Mutating an antibody Fv against a GatB/YqeY domain-containing protein

The starting design was an antibody Fv whose loops sat across a helical face of the target, a GatB/YqeY domain-containing protein from Myxococcota. Nothing here was measured: the structures were predicted, and each mutation's effect was inferred from a computed assessment of the interface.

Target: MLSDEIKARMMAAMKAKKVVEKEVLSVALGEIQTEQARSGEAMKDDGVEKILRKLVKSNRETIAVTEDEARATTLTEEVAILEALLPQTLDESQIIAALAPVAEDIKAAAADGPATGVAMKHLKSEGAAVDGKTVALAVKKMRA

Starting design: VH: EVQLVESGGGLVQPKGSLKLSCAASGFTFSDYWMNWVRQAPGKGLEWVARIGNKKDNYVTYYADSVKDRFTISRDDSQSMLYLQMNNLKTEDTAMYYCVRSHFEYWGQGTSVTVSS VL: DIQMTQSPASLSASVGETVTITCRASGNTLYRLAWFQQKQGKSPQLLVYNIDTLADGVPSRFSGSGSGTQYSLKINSLQPEDFGSYYCQHRRSSSSTFGGGTKLEIK

Structure prediction before any mutation:
């Protein structure tokens, strides 16, 4: 369970006096716990990943606009900590390579939409971590 | 519409001085950090200086190439940015651009030529 | 200060081709890595900021990527209006550094 790993890392960071890591993981755990209280269910790994990606996005948005260099440095460190807990998503080239077994089906589809559906089904069956927008771009390139 | 209009460029001799101006409109000037960027003829872009807003105490920063010769300043009541250039050198010959905080809006530039 | 090493210095490509321009930072950019386009006789325009975020109005055929010290600007399906010069930039509150630029000529 990713939530258990986050809790374990937060406890280790506290013992090691890694203040930035302890604090960002505490924020992530707080958001997980709030959603679990709202839903009444333990959060699955895909829900936890969504929270982590939201925090990464929020930090990057703040980095883009802040003039406080100490804050930007801390937020950058937080992004690295959060991203280390996430599965690495494939880029466009990696997606095209991973789609090789279904390339003929993708090219033969009636339109880009159905072709992307074929691609997503295949990538999902292999457990690949992908962004749907990137998959659509890869599919469009494969069909050009 | 955001507009940045530079003026004050011209021909000047080495060791001379020149003051550039930039008139800003279309946004709340006092909220934004401001920059000067230059481009020598046929060359790339070089950041020159920047100045913070009132909230950040009008802090100033300079590229090493212009430090102690150039002074960036601003007048928030008139929405004006300035660059005082002293002890000019031939390598200061460039188009000078007024640029908003995160480099999202650029003026059209004013030309400075330092030549004997 | 962080040095930005941009390559290639010049590039020729045909309309419809895909090109990639790269930029290497000598240190940590804190995700504040941007790309600019400058058409001849015009002021630079922001294309990409924060490594991979397109500025408003920039066509989706442009994309930024990278991590650590290596960054790329990719232009898919080149159009005639894409020729000009391209610059990477890192930004901090205390300084800013541009790469040396890439002149893109369309055949």
């Amino acid at each position: 369970m990713l939530s258990d790993e986050i809790k374990a890392r937060m406890m280790a960071a506290m013992k090691a006096k890694k203040v930035v890591e302890k604090e960002v993981l505490s924020v992530a755990l707080g958001e997980i716990q709030t959603e679990q209280a709202r839903s009444g269910e333990a959060m699955k790994d895909d829900g936890v990943e969504k929270i982590l990606r939201k925090l990464v996005k929020s930090n990057r948005e703040t980095i883009a606009v802040t003039e406080d260099e100490a804050r930007a440095t801390t937020l950058t460190e937080e992004v690295a900590i959060l991203e280390a807990l996430l599965p690495q998503t494939l880029d466009e080239s990696q997606i095209i390579a991973a789609l090789a077994p279904v390339a003929e089906d993708i090219k033969a589809a009636a339109a880009d939409g159905p072709a992307t559906g074929v691609a997503m089904k295949h990538l999902k069956s292999e457990g690949a971590a992908v962004d749907g927008k990137t998959v659509a771009l890869a599919v469009k390139k494969m069909r050009a | 519409e955001v507009q940045l209009v530079e003026s004050g460029g011209g021909l000047v001799q080495p060791k001379g001085s020149l003051k550039l101006s930039c008139a800003a409109s279309g946004f709340t000037f006092s909220d934004y950090w401001m920059n000067w960027v230059r481009q020598a003829p046929g060359k790339g872009l070089e950041w020159v200086a920047r100045i913070g807003n009132k909230k950040d105490n009008y802090v100033t920063y300079y590229a090493d190439s212009v430090k102690d010769r150039f002074t960036i300043s601003r007048d928030d009541s008139q929405s004006m940015l300035y660059l005082q250039m002293n002890n000019l050198k031939t390598e200061d010959t460039a188009m000078y651009y007024c640029v908003r905080s995160h480099f999202e809006y650029w003026g059209q530039g004013t030309s400075v030529t330092v030549s004997s | 200060d962080i040095q930005m090493t941009q390559s290639p210095a010049s590039l020729s490509a045909s309309v419809g081709e895909t090109v990639t321009i790269t930029c290497r930072a000598s240190g940590n950019t804190l995700y504040r890595l941007a790309w600019f386009q400058q058409k001849q006789g015009k002021s630079p325009q922001l294309l990409v900021y924060n490594i991979d975020t397109l500025a408003d109005g920039v066509p989706s055929r442009f994309s930024g990527s990278g991590s650590g010290t290596q960054y790329s600007l990719k232009i898919n399906s080149l159009q005639p209006e894409d020729f000009g010069s391209y610059y990477c930039q890192h930004r901090r509150s205390s300084s800013s550094t541009f790469g040396g630029g890439t002149k893109l000529e369309i055949k």

I number residues sequentially along each chain. The site comprised a target helix carrying R60, I63 and A64, a loop carrying E67, and the following helix with E69, T76 and V79. Heavy-chain W33, R50 and H102 gathered around target E67. The light chain covered the rest, with CDR-L1 spanning the helices, CDR-L2 beside target R60, and CDR-L3 along target E67 and E69. Each candidate was made from the best design so far, which I call the parent.

We began with light-chain I51F, in CDR-L2. With it in place, the target was predicted to be engaged far worse than by the parent. The isoleucine had only grazed target R60, yet the phenylalanine variant had no reliable pose. So slight a contact does not explain this, although the larger ring may have disturbed the loop.

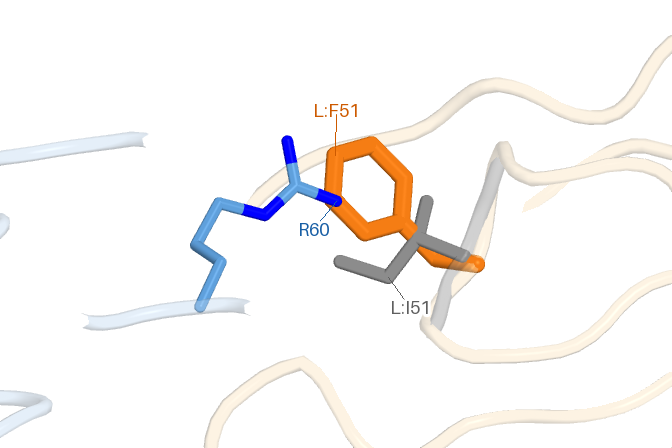
Light-chain I51F laid onto the parent's pose near target R60, with the old side chain gray, the new one orange and target residues blue. Here and below, any dashes link polar atoms that lie close in one sampled model; the text goes by what most predictions agree on, which may be fewer bonds.

Next came light-chain Y31S, in CDR-L1, and my guess from the prediction was that it greatly weakened binding. The tyrosine had rested against target R60, I63, T76 and V79, bridging the helices. With serine, the complex could not be modelled with confidence, presumably because so short a side chain left that largely nonpolar patch uncovered.

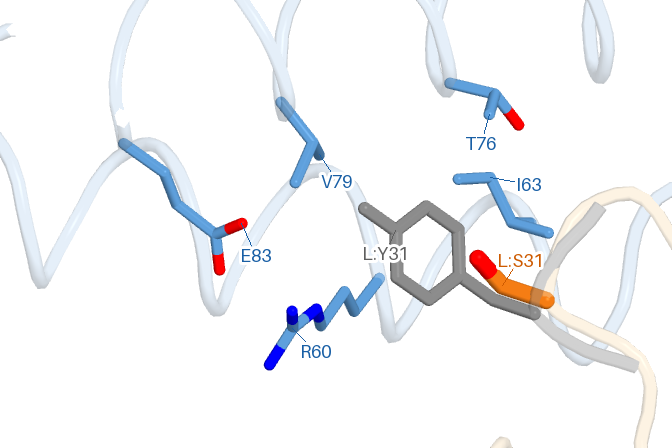
Light-chain Y31S with target R60, I63, T76, V79 and E83.

The light-chain N50E variant's predicted affinity for the target increased. In CDR-L2, the asparagine had hydrogen-bonded with target R60 and leaned on A64. Glutamate kept the hydrogen bond from its own backbone, formed a salt bridge with R60, lay against R60, I63 and A64, and hydrogen-bonded to the backbone of A64. Its charge and reach seem to have outweighed the loss of a hydrogen bond to R60's backbone and of light-chain R32's packing on target I63. This candidate became the parent.

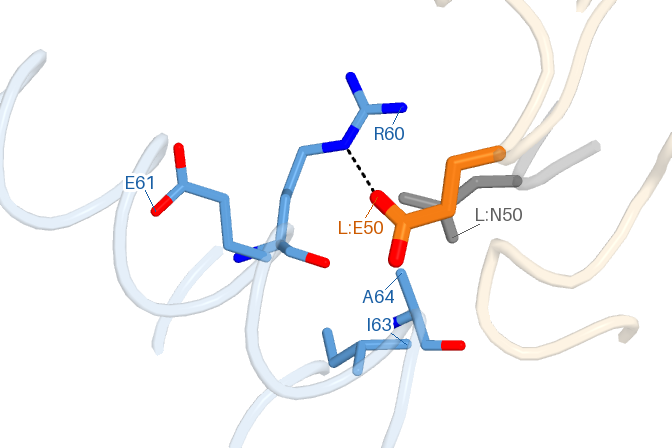
Light-chain N50E with target R60, E61, I63 and A64.

With heavy-chain R50Y in place, modelled engagement was much poorer than the parent's. This CDR-H2 arginine had formed a salt bridge with target E67, and without it no dependable pose emerged. Tyrosine can donate a hydrogen bond but carries no positive charge, which the glutamate probably needed.

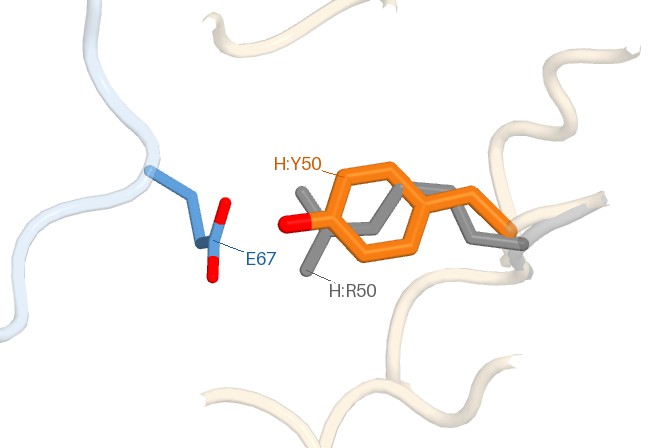
Heavy-chain R50Y laid onto the parent's pose beside target E67.

For light-chain I51L, the prediction pointed to far weaker binding. The isoleucine had no consistent target contact in this parent, but leucine left the placement of the Fv uncertain. Again the contacts offer no explanation. Since both phenylalanine and the same-sized leucine fared badly, I suspect that isoleucine's branched shape helped support CDR-L2.

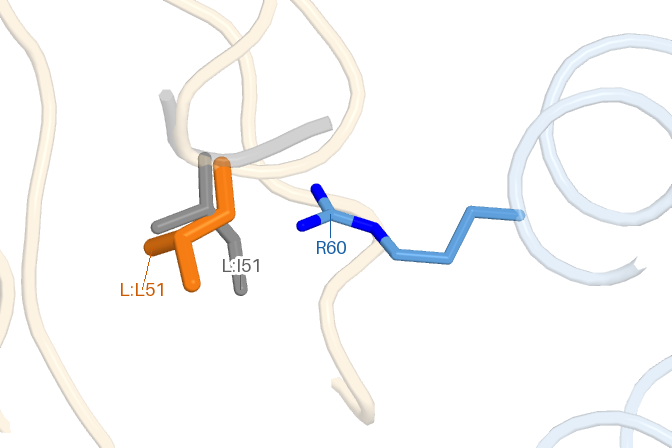
Light-chain I51L laid onto the parent's pose near target R60.

The computed affinity of the light-chain S93H variant fell sharply. This CDR-L3 serine had nestled against target E67 and E69, hydrogen-bonding to E69 through both backbone and side chain. Histidine gave no trustworthy complex, perhaps because its ring could not fit where the small hydroxyl had been.

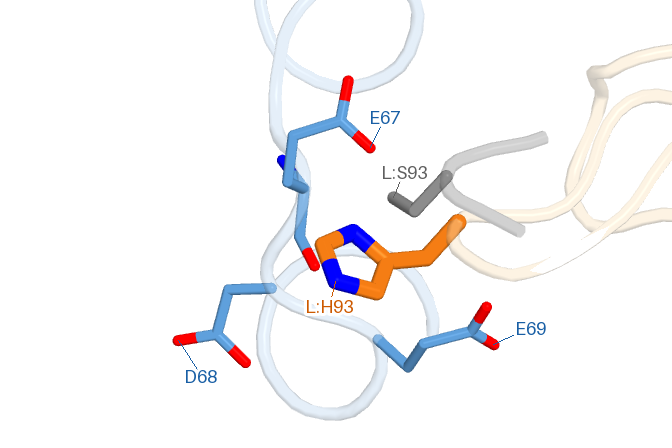
Light-chain S93H with target E67, D68 and E69.

With light-chain L30Q in place, the target was predicted to be held better than by the parent. The CDR-L1 leucine had simply rested on target T76. Glutamine preserved that contact and added a hydrogen bond to target T73, so an amide apparently suited these threonines better than a hydrocarbon. Nearby, light-chain R32 regained its packing on target I63 but lost hydrogen bonds to the backbone of I63 and T66. The mutation was carried forward alongside light-chain N50E.

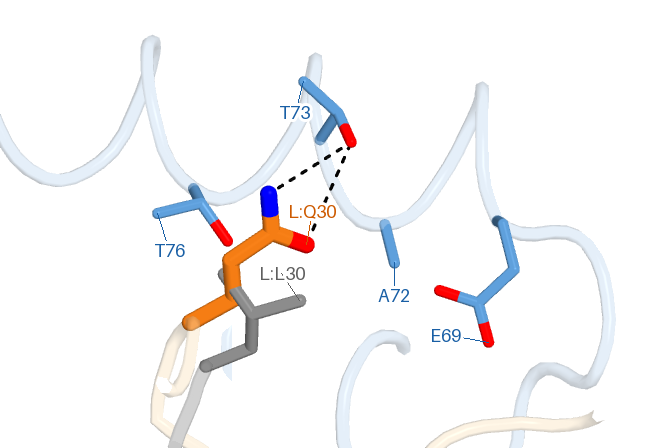
Light-chain L30Q with target E69, A72, T73 and T76.

At the same position, light-chain Q30R was expected to weaken binding severely. Glutamine's contacts with target T73 and T76 gave way to an unresolved pose. Arginine can also donate hydrogen bonds, but it is longer and charged, whereas both residues that had fitted here were neutral and medium-sized.

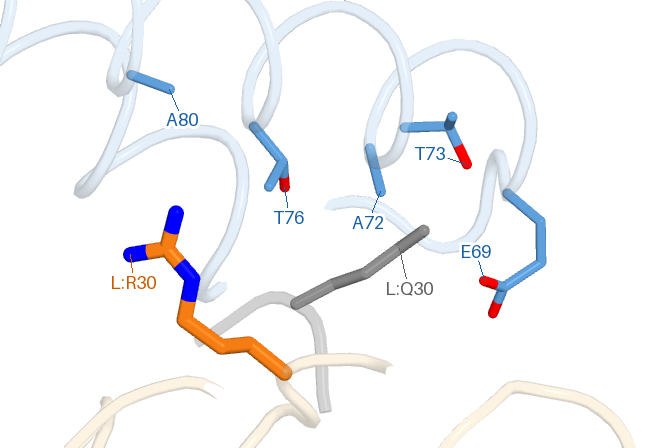
Light-chain Q30R laid onto the parent's pose, with target E69, A72, T73, T76 and A80.

The light-chain S93K variant's predicted affinity dropped steeply. Lysine might look a natural partner for target E67 and E69, which the serine had touched, yet no convincing arrangement was found. I infer that the close fit and hydrogen bonding to E69 mattered more than complementary charge.

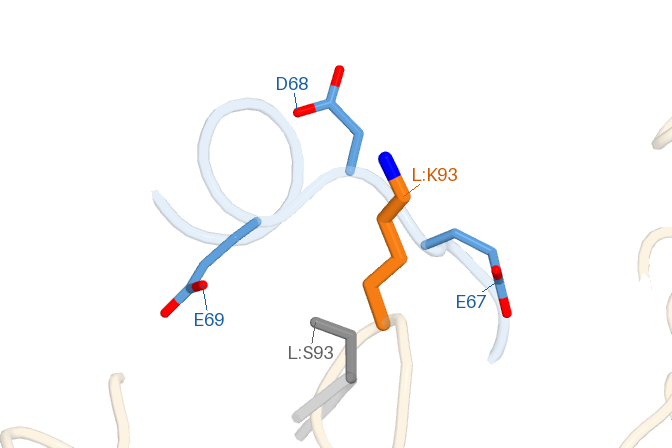
Light-chain S93K with target E67, D68 and E69.

With light-chain S93T in place, the target was engaged less well in the model than by the parent, though the fall was smaller than for histidine or lysine. Threonine retained serine's packing and its hydrogen bonds to target E69. It even added a hydrogen bond to the backbone of target E67, while light-chain R91 gained a salt bridge with that residue. These contacts do not account for the decline, but the extra methyl may have been awkward in a tight space. Serine stayed.

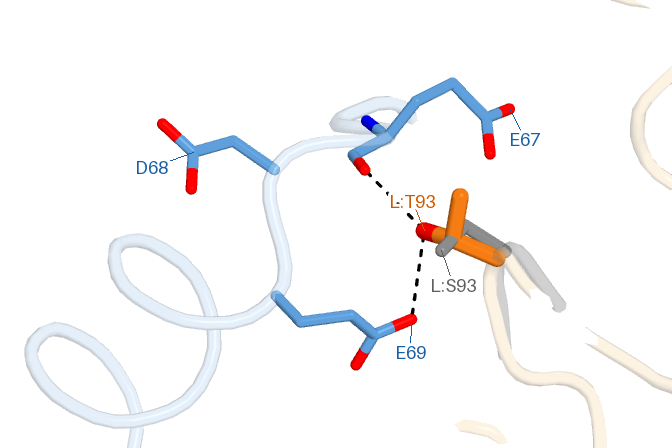
Light-chain S93T with target E67, D68 and E69.

My reading of the prediction for light-chain E50Y was that binding became much weaker. The glutamate had paired with target R60 and fitted against I63 and A64, and with tyrosine the pose became unreliable. A bulky neutral ring could not supply the salt bridge, and it may have crowded a spot that had accommodated the smaller asparagine.

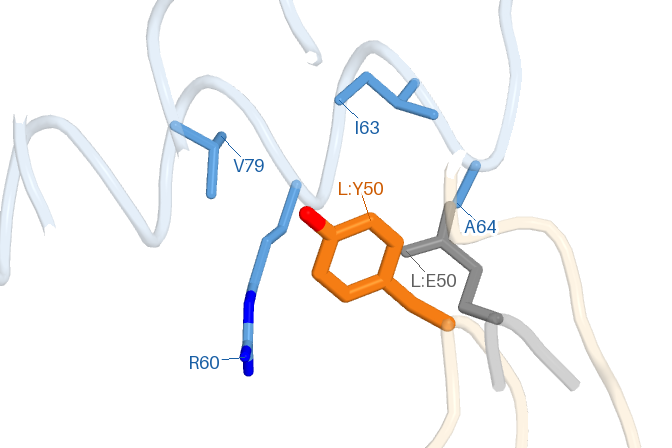
Light-chain E50Y with target R60, I63, A64 and V79.

The modelled affinity of the light-chain R92Y variant decreased greatly. In the parent, this CDR-L3 arginine only brushed target E69, so direct contact hardly explains why the tyrosine variant could not be placed with confidence. Positive charge near the acidic stretch may have helped, or arginine may have suited the loop's shape.

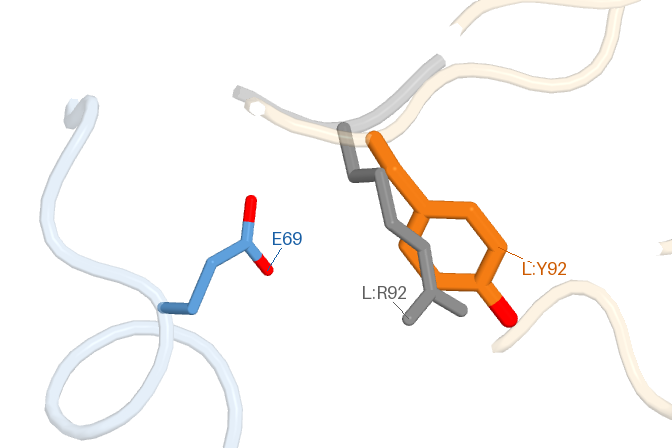
Light-chain R92Y laid onto the parent's pose beside target E69.

With light-chain Y31R in place, predicted engagement was far below the parent's. Tyrosine's packing against target R60, I63, T76 and V79 was replaced by no credible pose. Arginine offered the length that serine lacked, but it would bring positive charge near R60. Together, these substitutions suggest that the patch needed a broad, uncharged ring.

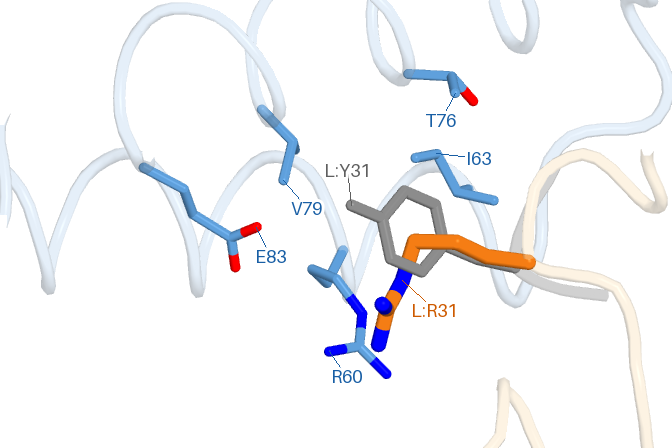
Light-chain Y31R laid onto the parent's pose, with target R60, I63, T76, V79 and E83.

Light-chain S93D, I gathered from the model, weakened binding drastically. Where serine had hydrogen-bonded to target E69 and touched E67, aspartate yielded no settled complex. It is fairly small, but it would put a carboxylate beside those glutamates with no hydroxyl to donate. Of the residues tried here, only serine and threonine kept a clear pose, consistent with a need for a compact hydroxyl.

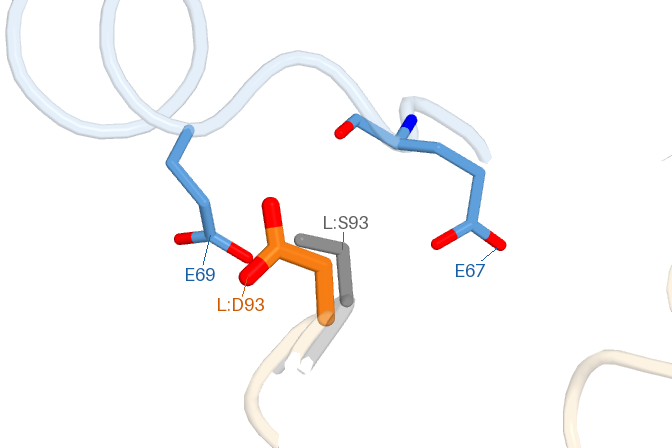
Light-chain S93D with target E67 and E69.

The light-chain T53W variant's predicted affinity rose. The CDR-L2 threonine had scarcely reached target R60, whereas tryptophan lay against both R60 and E61. Its broad ring plausibly covered the aliphatic stems of those charged side chains, extending the edge of the interface. This mutation was kept.

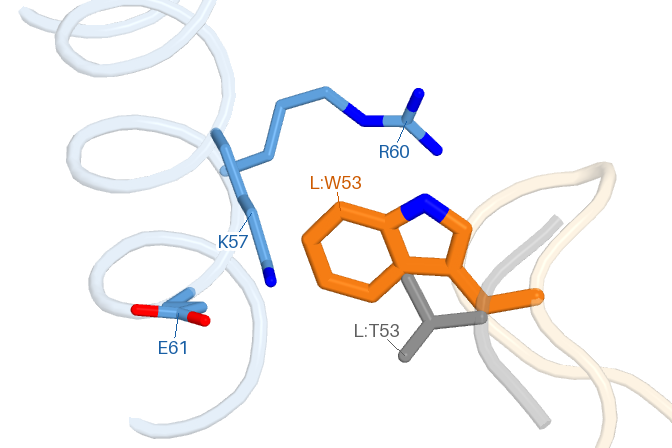
Light-chain T53W with target K57, R60 and E61.

The best design overall therefore combined light-chain L30Q, N50E and T53W with an unchanged heavy chain. Its interface was modelled confidently, and it was predicted to bind far better than the starting design.

Final design: VH: EVQLVESGGGLVQPKGSLKLSCAASGFTFSDYWMNWVRQAPGKGLEWVARIGNKKDNYVTYYADSVKDRFTISRDDSQSMLYLQMNNLKTEDTAMYYCVRSHFEYWGQGTSVTVSS VL: DIQMTQSPASLSASVGETVTITCRASGNTQYRLAWFQQKQGKSPQLLVYEIDWLADGVPSRFSGSGSGTQYSLKINSLQPEDFGSYYCQHRRSSSSTFGGGTKLEIK

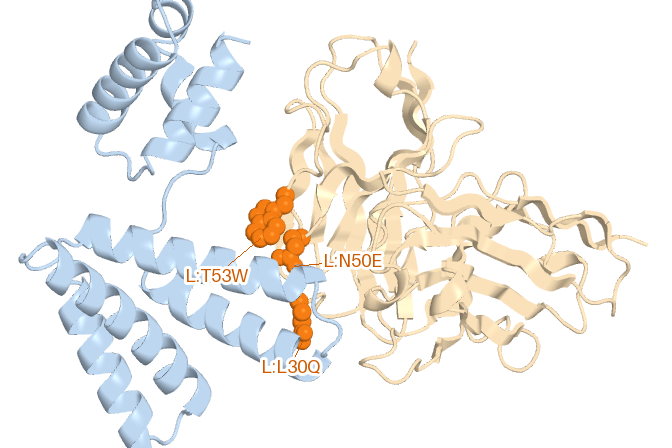
The whole final complex, with the target pale blue, the binder pale orange and side chains that differ from the start as orange spheres.

So what did this target want? Around target R60, the predictions favored acidic partners, light-chain E50 and the untested D52, with tryptophan at light-chain 53 covering R60 and E61. They favored light-chain Y31 across target I63, T76 and V79, and a neutral amide at light-chain 30 for T73. Target E67 was best served by the positive charge of heavy-chain R50, accompanied by heavy-chain W33 and H102, which were never varied. Target E69 paired with light-chain R32, also untested, and preferred the small hydroxyl of light-chain S93.

The predictions argued against trading either the heavy-chain R50 or the light-chain E50 salt bridge for tyrosine, putting arginine at light-chain 30 or 31, shrinking light-chain Y31, or adding bulk or charge at light-chain 93. They also favored leaving light-chain I51 and R92 alone, since even residues that hardly met the target proved sensitive to change.